Mutating a minibinder against a Knr4/Smi1-like protein

The target was a Knr4/Smi1-like domain-containing protein from Vibrionaceae.

Target sequence: MMRHIDFKNSTSFEPLTEEHLEEAEEFFDEFMDSVRFPPALIEQLKRNNGGEPVQRHFKTQTNEYPIRLFYNLSDNETIIAHESNGIFDKWHFLKNRFNNPLLVPIADTTIGDIIMLDYNGTPRDNPRVALWFHECDEKGEFSYPMEHIADNMEAFLELLTEDFTRS

Starting binder sequence: GEAIRRFFAGAILRVRLFFSRLMRAAWRFFKKNGASKETREEVRSLLDRTSDAIVDRLEEIEEALL

Every structure and outcome described here came from computation, and nothing was measured in the laboratory.

Trial 1 made the mutations Ser20Asp + Arg40Met. Ser20, on the binder's first helix, had hydrogen-bonded to target Asp89 and rested against His92, while binder Arg40, on the second helix, had formed a salt bridge with target Glu30. The modelled interface deteriorated sharply, and the variant could not be placed reliably. Aspartate probably brought a negative charge too near Asp89, and methionine could not sustain a salt bridge, so either might have been responsible.

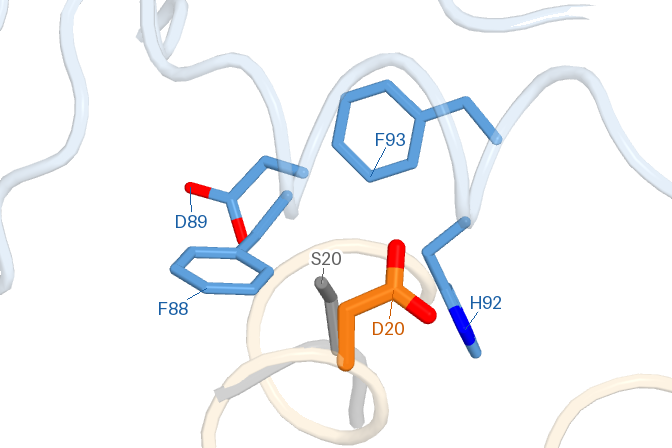
Ser20Asp is overlaid on the earlier design's pose near target Asp89 and His92, with the old side chain gray, the new one orange and target residues blue. Here and below, any dashes link polar atoms that lie close in one sampled model; the description keeps to bonds found in a majority of the models.

Trial 2 tested Arg28Tyr + Asp48Glu. Binder Arg28 had formed salt bridges with target Glu23 and Asp75, and binder Asp48 with target Lys95. The modelled interface deteriorated. Glu48 kept the pairing with Lys95, whereas Tyr28 merely lay against Glu23. The loss of a positive charge between acidic residues was the likelier cause, although the mutations were not tested separately.

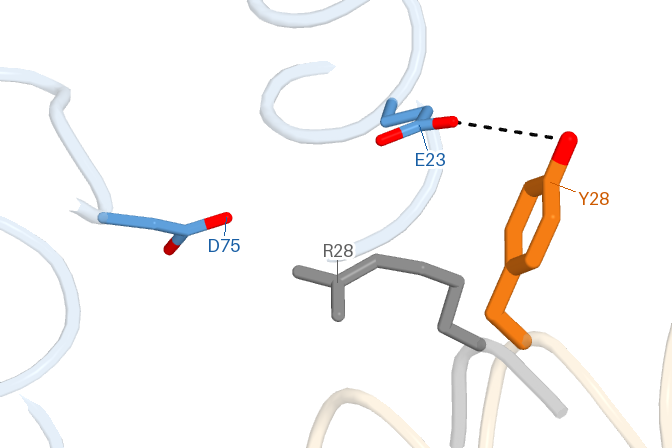
Arg28Tyr is shown with target Glu23 and Asp75.

Trial 3 introduced Lys31Arg on the binder's first helix, where the lysine had leaned on target Glu26. The modelled interface was essentially unchanged. Arginine made salt bridges with target Glu23 and Glu26, but charge pairs exposed to water often contribute little, which may explain the lack of gain. The starting sequence remained the best design so far.

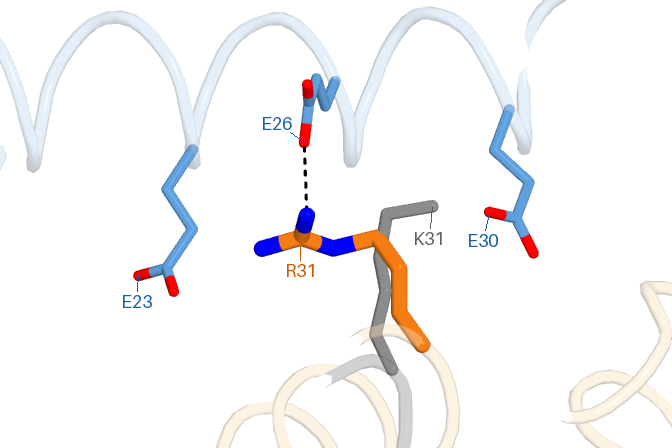
Lys31Arg is shown beside target Glu23, Glu26 and Glu30.

In trial 4 the mutation was Arg16Ile. Binder Arg16 had lain against target Phe93, close to the like charge of target Arg97. This left the modelled interface much as it was. Isoleucine kept the Phe93 contact and removed the charge, but binder Leu17 lost touch with that ring. Either the repulsion was minor or the changes offset each other.

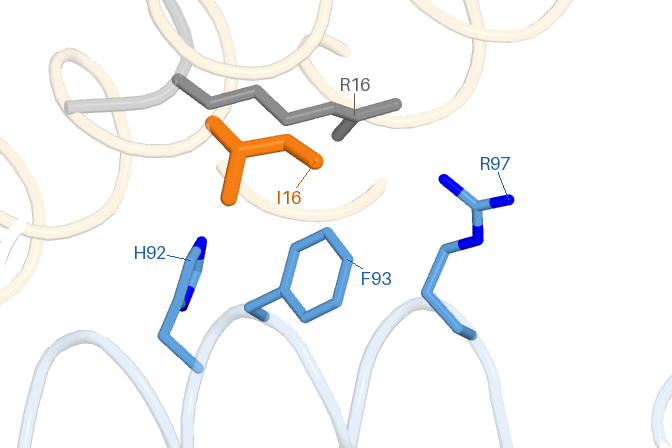
Arg16Ile is shown near target His92, Phe93 and Arg97.

Trial 5 combined Arg14Tyr + Lys31Arg. Binder Arg14 had only grazed target His82, and binder Lys31 had rested on target Glu26. The modelled interface held steady. Tyr14 found no lasting partner, and Arg31 again paired with Glu23 and Glu26. Position 14 apparently contributed little in this design.

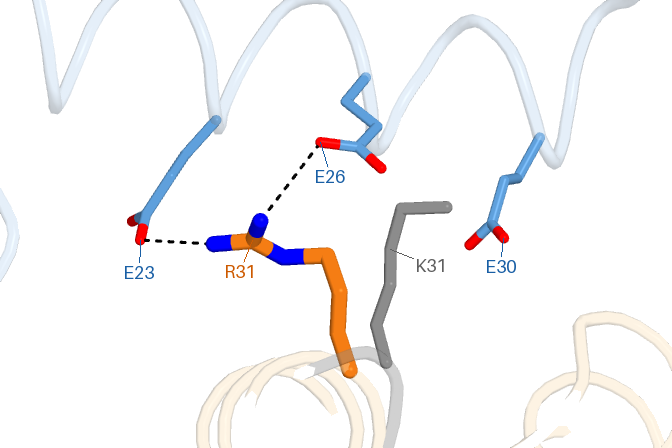
Lys31Arg is drawn with target Glu23, Glu26 and Glu30.

Trial 6 made Trp27Phe. The binder's tryptophan had covered Glu23, Glu26 and Phe27 on a target helix and hydrogen-bonded to Glu30. There was no appreciable change in the modelled interface. Phenylalanine still lay against target Glu26 and Phe27, and binder Met23 and Arg44 now also reached that target ring. An aromatic face seemed to be enough here, even without the hydrogen bond. Tryptophan stayed in the best design so far.

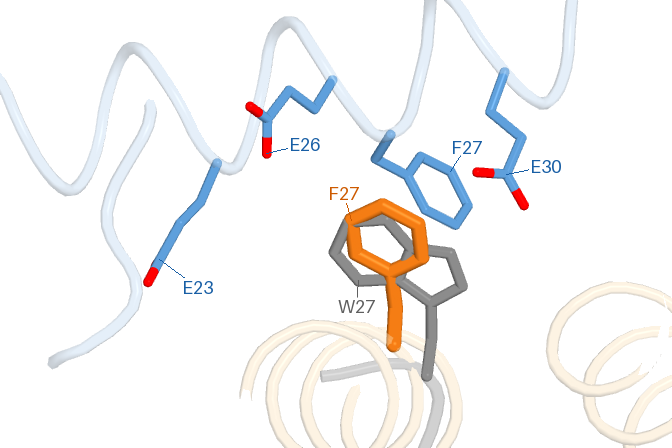
Trp27Phe is shown against target Glu23, Glu26, Phe27 and Glu30.

Trial 7 paired Trp27Lys + Lys31Tyr. Binder Trp27 had spanned target Glu23, Glu26, Phe27 and Glu30, with binder Lys31 a turn away, touching Glu26. The modelled interface deteriorated severely, and no dependable binding arrangement emerged. Lysine might seem suited to the glutamates, but it lacks a broad surface to cover the target's phenylalanine. That was a plausible cause, though Tyr31 could also have contributed.

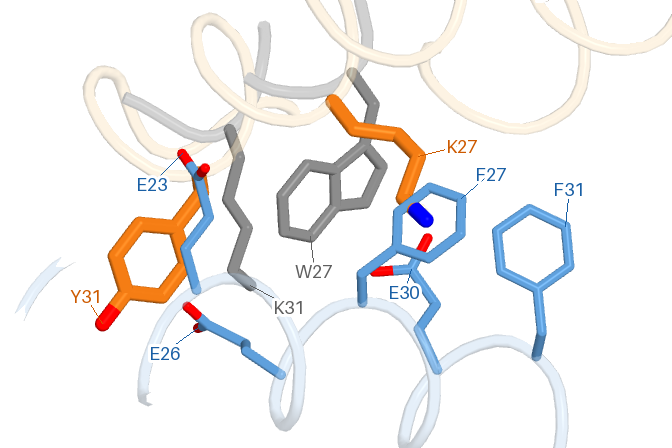
Trp27Lys + Lys31Tyr is overlaid on the earlier design's pose by target Glu23, Glu26, Phe27, Glu30 and Phe31.

Trial 8 tested Arg16His + Ser20Val. Binder Arg16 had contacted target Phe93, and binder Ser20 had sat against target Asp89 and His92, hydrogen-bonding to the aspartate. The modelled interface deteriorated, and the binder's placement became uncertain. Valine is branched and has no hydroxyl, so it may have crowded Asp89 while denying it a partner. Together with trial 1, this suggested a need for a small hydrogen-bond donor at position 20, although neither trial isolated it.

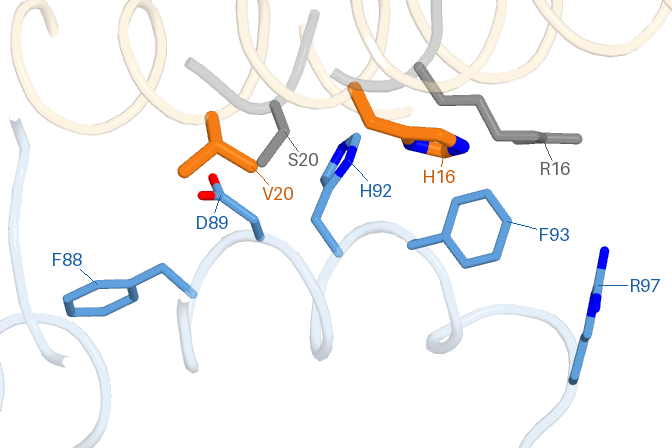
Arg16His + Ser20Val is shown with target Asp89, His92, Phe93 and Arg97.

Trial 9 brought Gly10Arg + Met23Leu to the binder's first helix. Gly10 had made no persistent contact, and Met23 had touched target His92. The modelled interface improved, and this variant became the best design so far. Leu23 settled against target Phe27, while Arg10 had no stable partner. Leucine may have fitted the aromatic surface better, and replacing flexible glycine may have steadied the helix. The credit could not be divided, and both were carried forward.

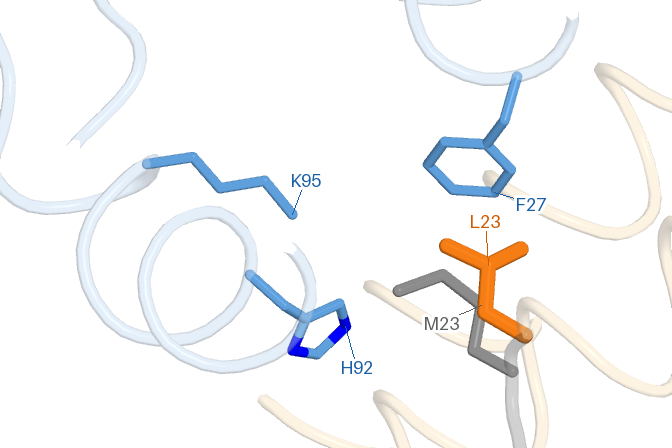
Met23Leu is shown among target Phe27, His92 and Lys95.

Trial 10 made Trp27Gln + Asp52His. Binder Trp27 had by now been touching target Phe31 as well as Glu23, Glu26, Phe27 and Glu30, while Asp52 on the binder's second helix had just brushed target Asn96. A large deterioration of the modelled interface followed. Gln27 hydrogen-bonded to the backbone of target Phe27, and His52 to Asn96, but binder Arg28 lost its salt bridge with target Asp75. The new hydrogen bonds probably could not make up for the missing aromatic surface.

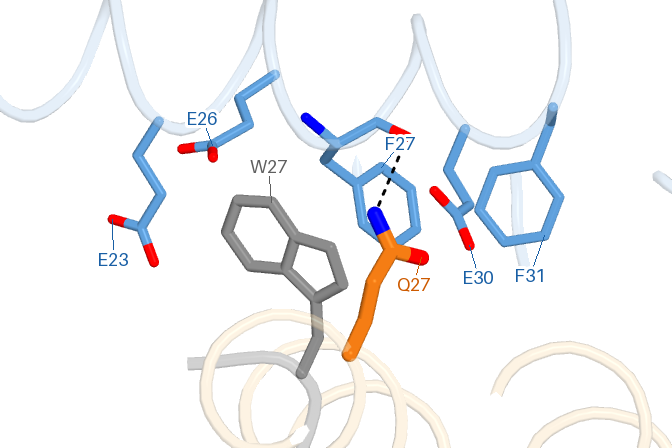
Trp27Gln is shown with target Glu23, Glu26, Phe27, Glu30 and Phe31.

Trial 11 changed the binder's second helix with Arg44Tyr. The arginine had lain against target Phe31. The modelled interface improved, and Tyr44 joined the best design so far. Tyrosine contacted target Phe31 and Glu30 and hydrogen-bonded to the latter, a bond that binder Trp27 gave up. Binder Leu23 also shifted from target Phe27 to Phe31. A ring tipped with a hydroxyl probably suited this spot because it served both a nonpolar neighbour and an acidic one.

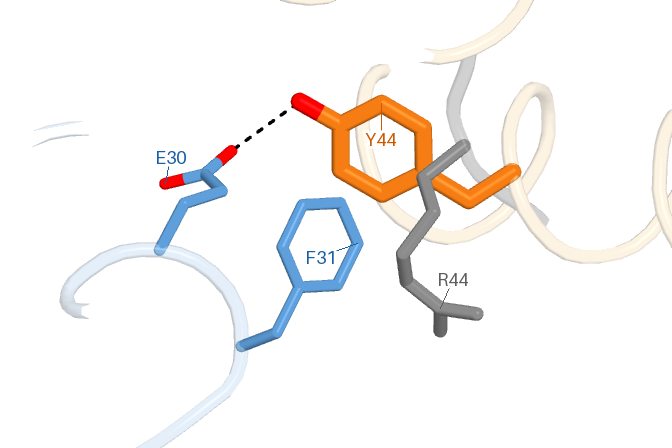
Arg44Tyr is shown beside target Glu30 and Phe31.

Trial 12 tested Leu13Phe + Leu58Ile. Binder Leu13 had touched target His82, Glu83 and Phe93, while binder Leu58 had no regular contact with the target. With these mutations the modelled interface improved, and both entered the best design so far. Phe13 kept the leucine's contacts and extended to Ile79 and Ser84 in the target's loop, and binder Arg14 gained a hydrogen bond to His82. Ile58 stayed off the interface. The larger ring probably filled the space between the loop and Phe93 more fully, though an indirect effect of Ile58 could not be excluded.

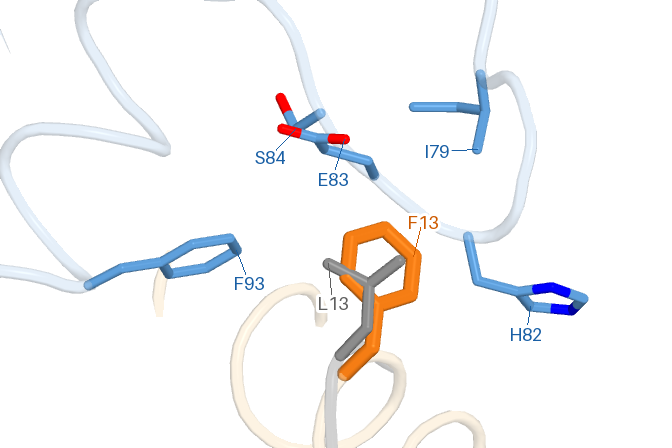
Leu13Phe is shown with target Ile79, His82, Glu83, Ser84 and Phe93.

Trial 13 combined Arg16Trp + Trp27Asn. Binder Arg16 had rested on target Phe93 near Arg97, and binder Trp27 on target Glu23, Glu26, Phe27 and Glu30. The modelled interface deteriorated greatly, leaving no trustworthy placement. Bulky Trp16 may have been hard to accommodate, but Asn27 fitted a pattern: every variant lacking an aromatic ring there had fared very poorly, though always with a second mutation present.

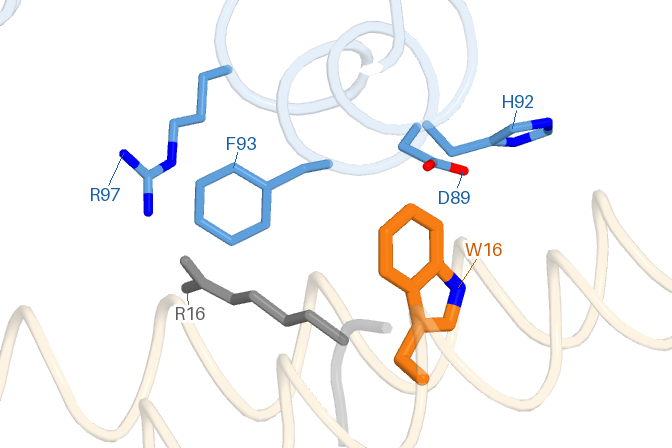
Arg16Trp is shown near target Asp89, His92, Phe93 and Arg97.

Trial 14 made Phe13Tyr + Leu17Val. Binder Phe13 had nestled between the target's loop and Phe93, and binder Leu17 had touched target Asp89 and Phe93. The result was a deterioration of the modelled interface. Tyr13 hydrogen-bonded to the backbone of target Ser84 but left Ile79 and Phe93, and the shorter Val17 only skimmed Ser84 and Asp89. Neither now covered Phe93, which probably cost more than the hydrogen bond returned.

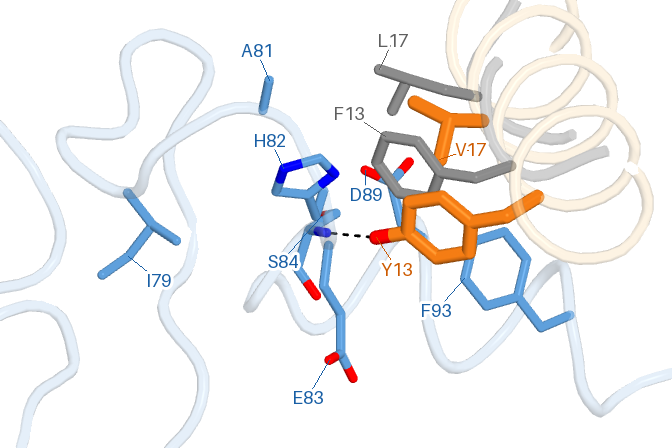
Phe13Tyr + Leu17Val is shown with target Ile79, His82, Glu83, Ser84, Asp89 and Phe93.

In trial 15 the mutations were Arg16Thr + Leu23Gln. Binder Arg16 had contacted target Phe93, and binder Leu23 had lain against target Phe31 and His92. The modelled interface deteriorated. Thr16 still touched Phe93, but Gln23 lost Phe31 and scarcely reached His92, and binder Arg24 lost its salt bridge with target Asp89. Since position 16 had earlier tolerated isoleucine, the polar glutamine among aromatic rings was the likelier cause.

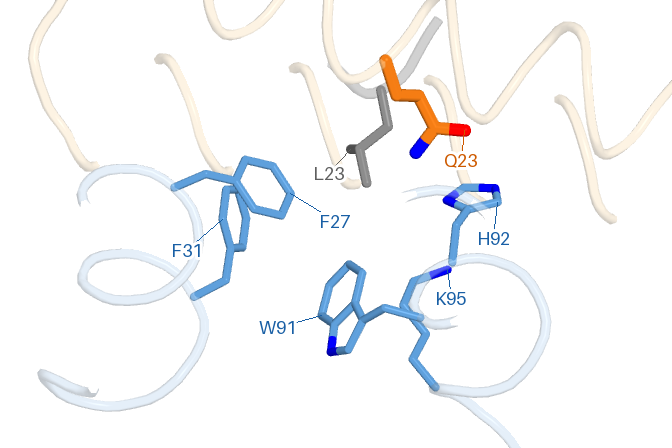
Leu23Gln is shown among target Phe27, Phe31, Trp91, His92 and Lys95.

Trial 16 made Tyr44Arg, restoring the binder's original residue. The tyrosine had touched target Glu30 and Phe31 and hydrogen-bonded to the glutamate. Here the modelled interface deteriorated. Arginine kept only the Phe31 contact and brought its positive charge near target Lys95, while binder Leu23 moved away from Phe31 and His92. With trial 11, this single mutation showed a predicted preference for tyrosine in both directions, probably reflecting better packing and less repulsion.

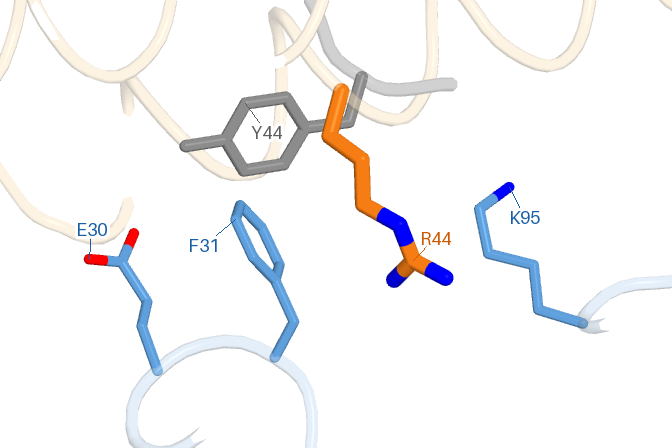
Tyr44Arg is shown with target Glu30, Phe31 and Lys95.

Trial 17 tested Phe13Asn + Arg24Phe. Binder Phe13 had contacted the target's loop and Phe93, while binder Arg24 had lain along target Phe27 and Phe88 and formed salt bridges with Asp75 and Asp89. The modelled interface deteriorated markedly. Asn13 made only glancing contact with target His82 and Glu83. Phe24 kept the aromatic contacts and added target His20 and Glu23, but could form no salt bridges. Both lost packing and lost charge pairing probably played a part.

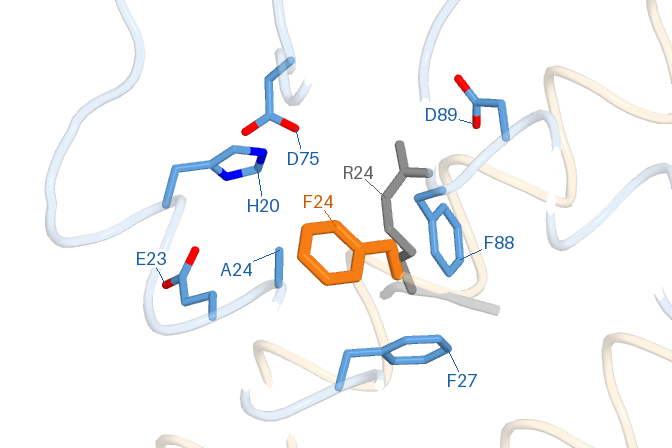
Arg24Phe is shown with target His20, Glu23, Phe27, Asp75, Phe88 and Asp89.

The best design overall came from trial 12 and carried Gly10Arg + Leu13Phe + Met23Leu + Arg44Tyr + Leu58Ile. Its modelled interface was confidently predicted and had improved greatly over the start.

Final binder sequence: GEAIRRFFARAIFRVRLFFSRLLRAAWRFFKKNGASKETREEVYSLLDRTSDAIVDRIEEIEEALL

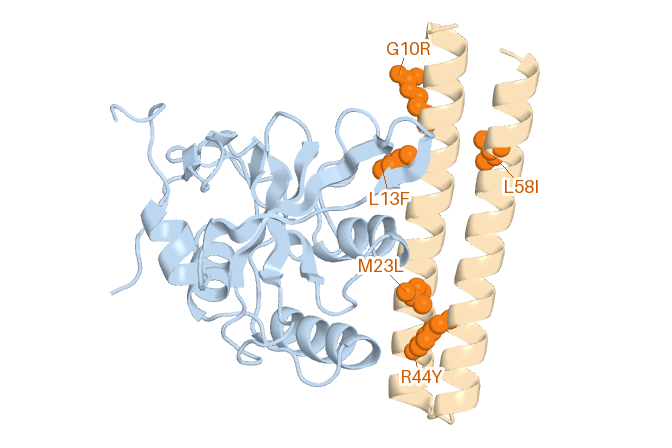
The whole final complex is shown with the target pale blue, the binder pale orange and the side chains that differ from the start as orange spheres.

Against this target, the predictions favored covering its aromatic residues with well-fitted nonpolar surfaces. On the binder, that meant phenylalanine at position 13 between the target's loop and Phe93, supported by leucine at 17, then leucine at 23 by Phe31 and His92, and tryptophan or phenylalanine at 27 over Phe27. Tyrosine at 44, serving target Glu30 and Phe31, had the clearest support, since most other preferences rested on paired mutations.

The favored designs also matched the target's charges. They kept a small serine at binder position 20 for target Asp89, arginines at 24, 28 and 40 for Asp89, Asp75, Glu23 and Glu30, and an acidic residue at 48 for Lys95. Binder positions 14, 16 and 31 tolerated some substitutions without predicted gain. The predictions argued against acidic or branched residues at 20, against removing the arginines that paired with the target's acids, and against trading nonpolar coverage at 13, 23 or 27 for polar side chains, even when these offered a new hydrogen bond.